Designing a nanobody against the phage PhiH1 repressor

The starting design is a nanobody that sits against a loop and an acidic helix near the C-terminus of its target, the phage PhiH1 repressor protein from Haloarcula.

Target sequence: MAVEPPDELKLTETDFLILSVLRDGRNIPANIALDIDRARNYINQRMPYLLDYGLVEKIGPYEDSGLYELTERGRLAYEHRAEYHHDGVDFDELLDELVDED

Starting nanobody: DVQLVESGGGVVQPGGSLRLSCVASGYSISNFAVGWYRQAPGKEREKVAHIKTDGRTKYADSAKGRFTISRDESKNTVYLQMNSLRPEDTAAYYCRALDVSTGLVYWGQGTLVTVSS

All structures and outcomes here are computed rather than measured, with each mutation judged by how a model rates the predicted interface. Residues are numbered sequentially along each chain, not by an antibody scheme.

The nanobody's third binding loop, CDR3, runs alongside the target's loop. Its G103 and V105 form backbone-to-backbone hydrogen bonds with target D90 and G88, respectively, while its L104 rests on target G88 and V89. Also in CDR3, R96 makes a salt bridge to target D90, L98 lies against E93 and L94 of the target helix, and V100 meets target E97. Binder A33 in CDR1 and K52 in CDR2 lean on that same glutamate. K52 also hydrogen-bonds to the backbone of target D96, and binder R56 pairs with target D100. Each round mutates the current lead, the best nanobody so far.

Problem 1. What does K52R/R96N/D99L do to the starting design?

Solution. The predicted effect is negative. The variant cannot be placed reliably on the target, so only the old contacts guide us. Asparagine lacks the charge for R96's salt bridge to target D90, and arginine may fit differently from lysine beside target E97. Binder D99 only grazed target L94. Any of the three mutations could be responsible.

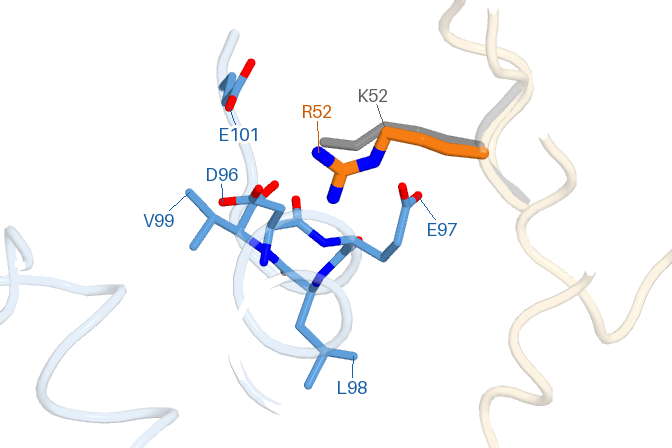
K52R is overlaid on the earlier pose near target D96 and E97, with the old side chain gray, the new one orange and target residues blue. These views use one predicted model apiece and draw its polar contacts as dashes; the text follows the consensus of the predictions, so the two can differ.

Problem 2. How does L98I/V100I/G103S, all within CDR3, fare?

Solution. Predicted affinity falls, and no dependable pose emerges. Binder L98 and V100 lay against the target helix, where isoleucine would alter their shape or bulk. G103 bonded to target D90 through its backbone, and serine may restrict a conformation that glycine adopts easily.

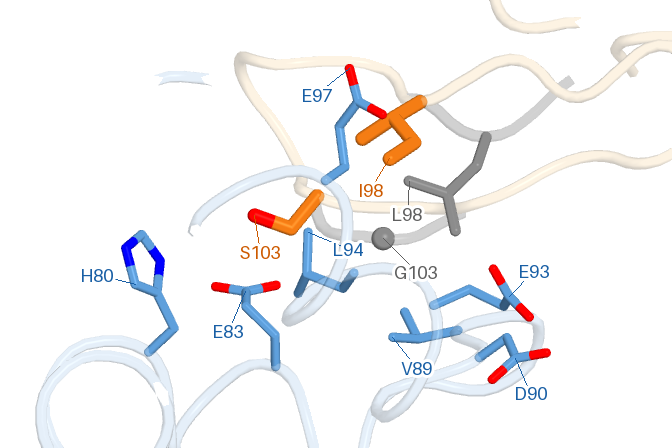
L98I and G103S are shown with target D90, E93, L94 and E97.

Problem 3. What happens with L98V alone?

Solution. The variant is predicted to bind worse. Its placement is uncertain, but this time the loss belongs to one mutation. Leucine reached target E93 and L94; valine is shorter and branches closer to the backbone, so it probably covers that surface less well.

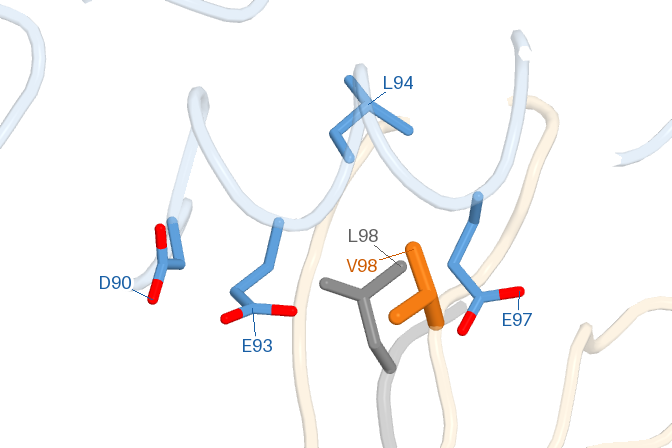
L98V appears beside target E93 and L94.

Problem 4. Does T53V, in CDR2, change the prediction?

Solution. Predicted affinity is essentially unchanged. Threonine had no consistent partner, whereas the valine variant gains a backbone hydrogen bond to target E97. The extra contact brings no clear advantage, and the starting design remains the current lead.

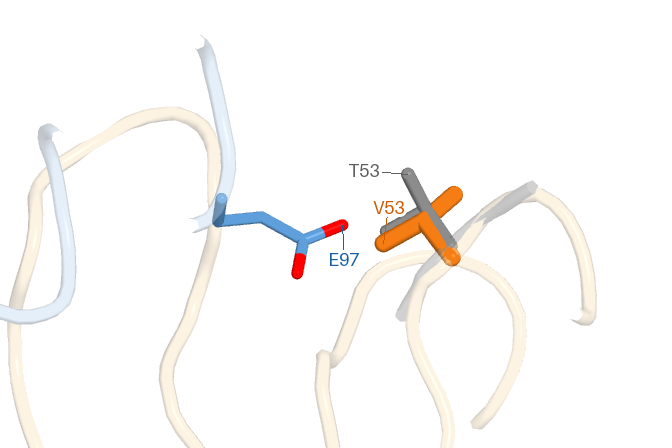
T53V is shown next to target E97.

Problem 5. What follows from G103R?

Solution. The result is inferior by the score, with no trustworthy pose. Glycine's backbone was bonded to that of target D90. Arginine's charge might seem to suit an acidic target, but where two backbones meet, room and flexibility probably matter more.

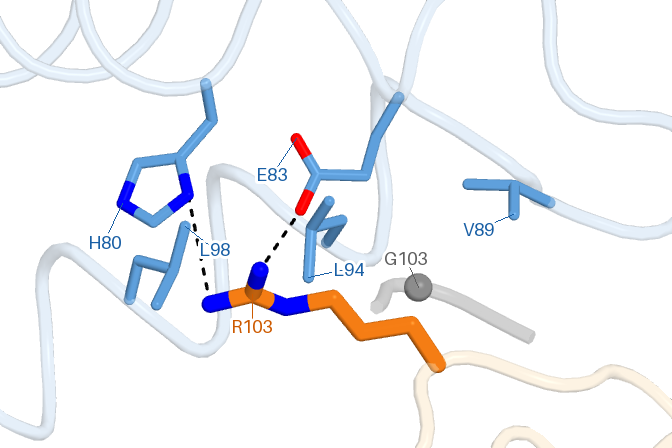
G103R is drawn among target H80, E83, V89 and L94.

Problem 6. Where does A33D/R96K/L104F take the design?

Solution. Predicted affinity drops, and the binding geometry is unresolved. Aspartate puts a negative charge where alanine touched target E97, which may cause repulsion. Lysine may not reproduce arginine's bridge to target D90, and phenylalanine may crowd target G88 and V89. The round does not separate these possibilities.

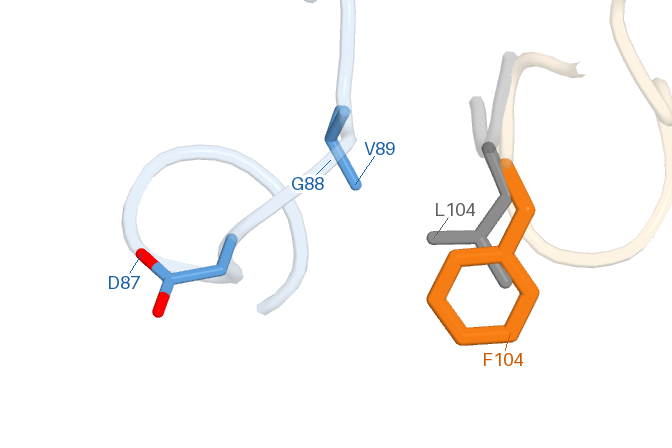
L104F is overlaid on the earlier pose beside target D87, G88 and V89.

Problem 7. What should we expect from H50L/K52H/R56Y in CDR2?

Solution. This combination is predicted to bind worse and finds no convincing position. Binder H50 only brushed target E97, while K52 engaged target D96 and E97. Tyrosine cannot keep R56's salt bridge to target D100, a plausible cost, though no single mutation can be blamed.

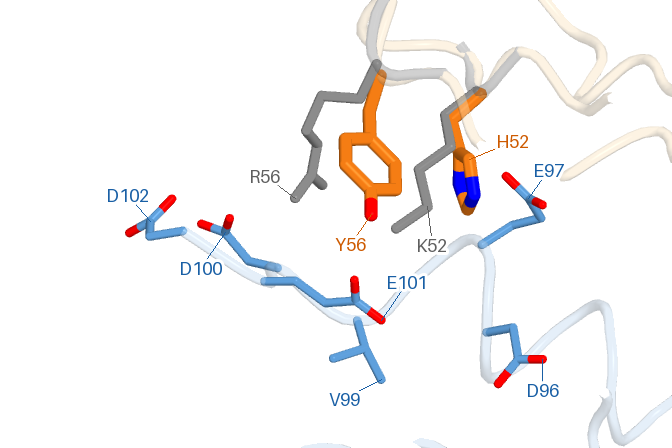
K52H and R56Y are superimposed on the earlier pose near target D96, E97 and D100.

Problem 8. How does K52N/D99H compare with the current lead?

Solution. It is inferior by the score, and its contacts cannot be read reliably. Asparagine is neutral and shorter than lysine, so it may fail to reach target D96 and E97. Binder D99 had little contact with the target, but replacing it could affect the shape of CDR3.

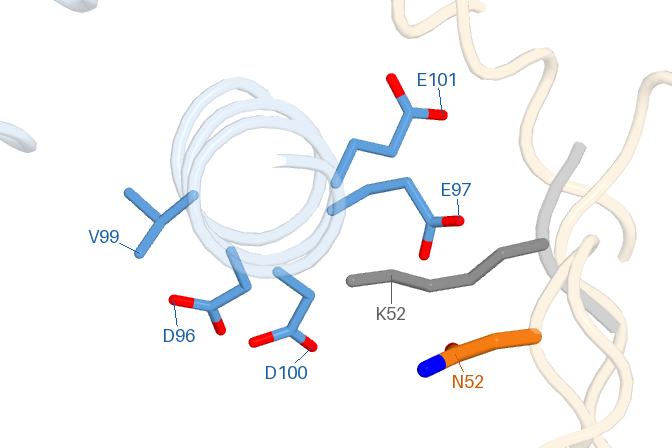
K52N is shown with target D96, E97 and D100.

Problem 9. What is the effect of R56T/Y59H/G103S?

Solution. The predicted effect is negative, with no settled pose. Threonine gives up the charge that paired with target D100, and serine replaces the glycine bonded to target D90. Binder Y59 had no regular target contact, making it a less obvious suspect.

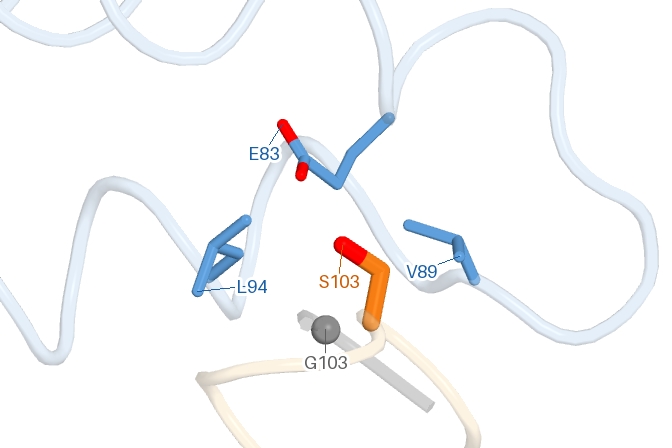
G103S is laid onto the earlier pose near target E83, V89 and L94.

Problem 10. What comes of T53V/S101P/T102S?

Solution. Predicted affinity rises, and this variant becomes the current lead. The contacts explain little. Binder V53 now skims target E97, P101 newly grazes target H80, E83 and L94, and S102 keeps threonine's faint contacts with target E83, V89 and L94. Proline may steady CDR3 by restricting its backbone. Since T53V alone was neutral, the CDR3 pair or the combination probably accounts for the gain.

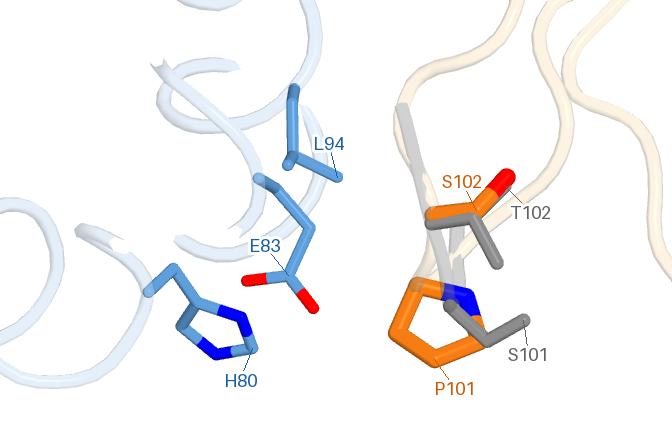
S101P and T102S appear with target H80, E83 and L94.

Problem 11. How does this lead respond to R56I/P101I?

Solution. Predicted affinity falls sharply, and the variant has no reliable placement. In the current lead, R56 only brushes target D100 and E101, and P101 also touches the target lightly. Such faint contacts hardly explain so large a loss; longer-range charge attraction or loop stiffness may be what is missing.

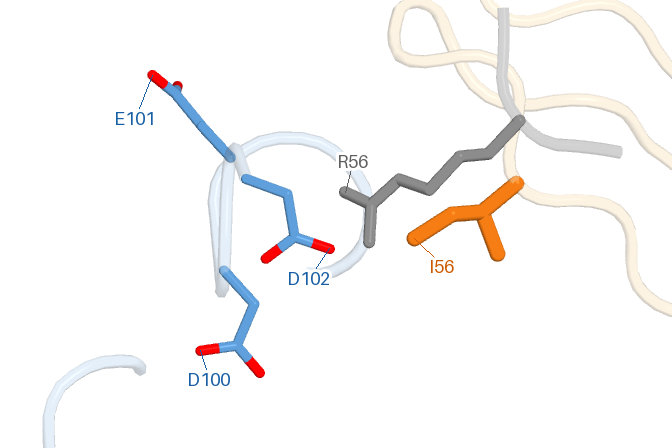
R56I is shown near target D100, E101 and D102.

Problem 12. What does K52H do on its own?

Solution. The variant is superior by the score, and K52H is carried forward. Lysine by now merely rested against target E97. Histidine keeps that packing and adds a hydrogen bond to the same residue, suggesting that a compact polar ring suits this spot. The mutation also appeared in round 7, where its companions or the different background may have masked its value.

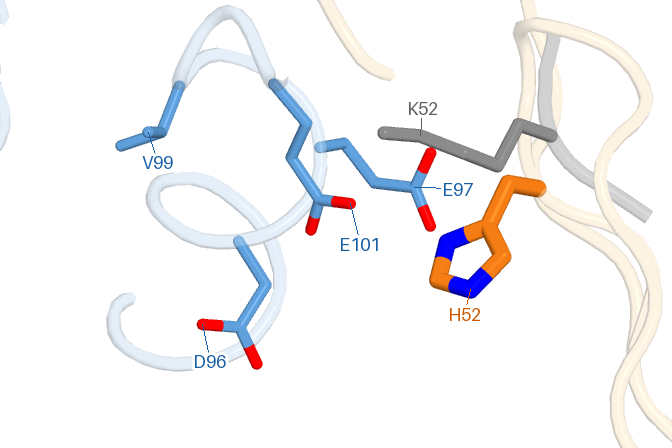
K52H is drawn beside target D96 and E97.

Problem 13. And what does L98H do?

Solution. The predicted effect is strongly negative, leaving no credible pose. Leucine was nestled against target D90, E93 and L94. Although two of these are acidic, their carbon atoms and the target leucine offer a nonpolar surface, which a flat, polar histidine probably matches poorly.

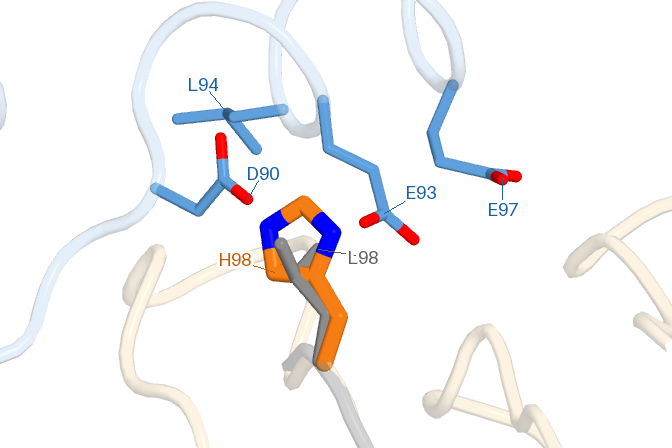
L98H is overlaid on the earlier pose among target D90, E93 and L94.

Problem 14. Which way does H52K/V53T/L98M move the prediction?

Solution. Predicted affinity falls. Lysine loses histidine's hydrogen bond to target E97, although threonine keeps position 53's backbone bond to that glutamate and adds another hydrogen bond. Methionine still covers target E93 and L94 but trades D90 for E97, and binder R96 loses a salt bridge that the current lead makes to target E93. Round 12 suggests that undoing H52 contributes, so methionine's own effect remains uncertain.

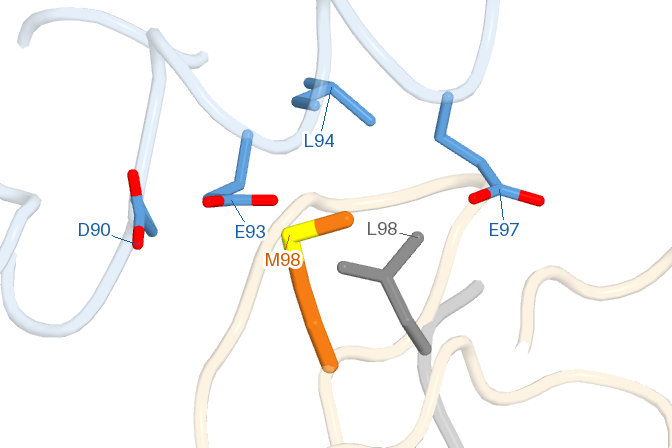
L98M is shown with target D90, E93, L94 and E97.

Problem 15. What results from D54S/K58D in CDR2?

Solution. The variant is predicted to bind better, and both mutations are kept. Binder D54 had no stable contact, whereas serine hydrogen-bonds to target D100, and binder H52 now rests against D100 too. Removing a negative charge beside an acidic helix plausibly eases the approach. Position 58 makes no steady contact before or after, but an indirect contribution cannot be excluded.

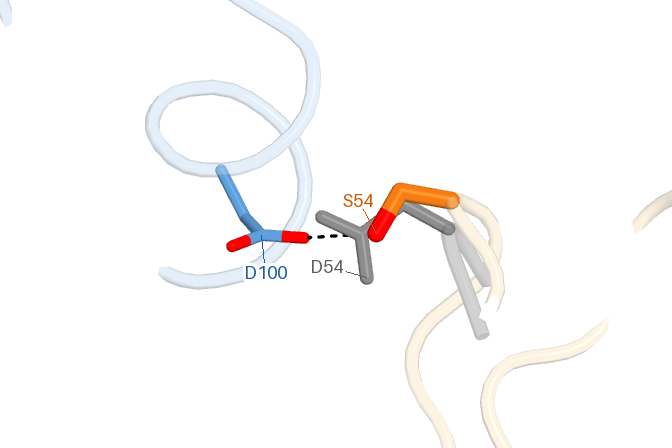
D54S appears next to target D100.

Problem 16. How does V53N/R56T/G103S fare?

Solution. It is far inferior by the score, cannot be positioned with confidence and is set aside. In the current lead, V53 and G103 make backbone hydrogen bonds to target E97 and D90, respectively, and R56 bridges to target D100. Changing all three may disturb the hold on both helix and loop. R56T and G103S also appeared together in round 9, but neither is tested alone.

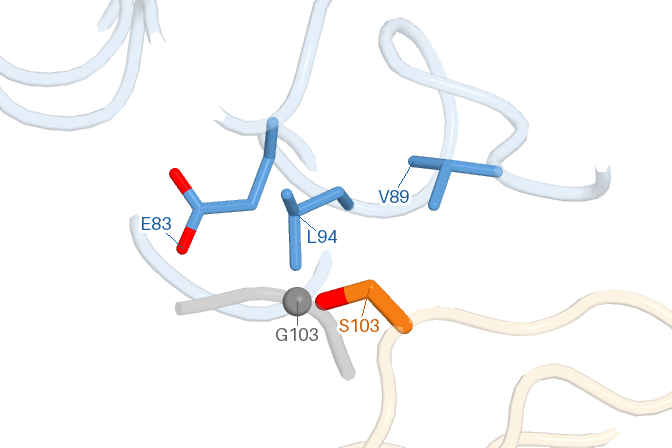
G103S is drawn with target E83, V89 and L94.

The best design overall comes from round 15 and carries K52H/T53V/D54S/K58D/S101P/T102S. It is predicted to bind far better than the start, with moderate confidence in the modelled interface.

Final nanobody: DVQLVESGGGVVQPGGSLRLSCVASGYSISNFAVGWYRQAPGKEREKVAHIHVSGRTDYADSAKGRFTISRDESKNTVYLQMNSLRPEDTAAYYCRALDVPSGLVYWGQGTLVTVSS

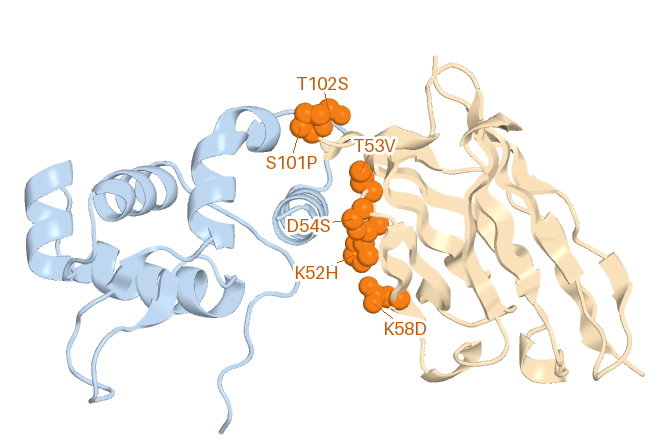
The final complex shows the target in pale blue, the nanobody in pale orange and the side chains that differ from the start as orange spheres.

What does this target want from a binder? Along its acidic helix, the predictions favor hydrogen-bond donors and well-placed positive charge. Target E97 takes hydrogen bonds from binder H50, H52 and the backbone at V53, with the small nonpolar A33 and V100 packed around it. Target D100 meets binder S54 and R56, while binder R96 bridges target D90 and E93. Of the retained mutations, only histidine at 52 shows a predicted benefit in isolation; the others arrive in groups.

In CDR3, the predictions favor leucine at 98 against target E93 and L94, and glycine at 103, which joins binder L104 and V105 in holding the target's loop. They disfavor valine or histidine at 98 and arginine at 103. With less certainty, because the mutations come in combinations, they also argue against serine at 103, an acid at 33, and replacing binder R56, R96 or P101. The modelled preference is for a close nonpolar fit and paired backbones in CDR3, with polar side chains placed where they can reach the target's acids.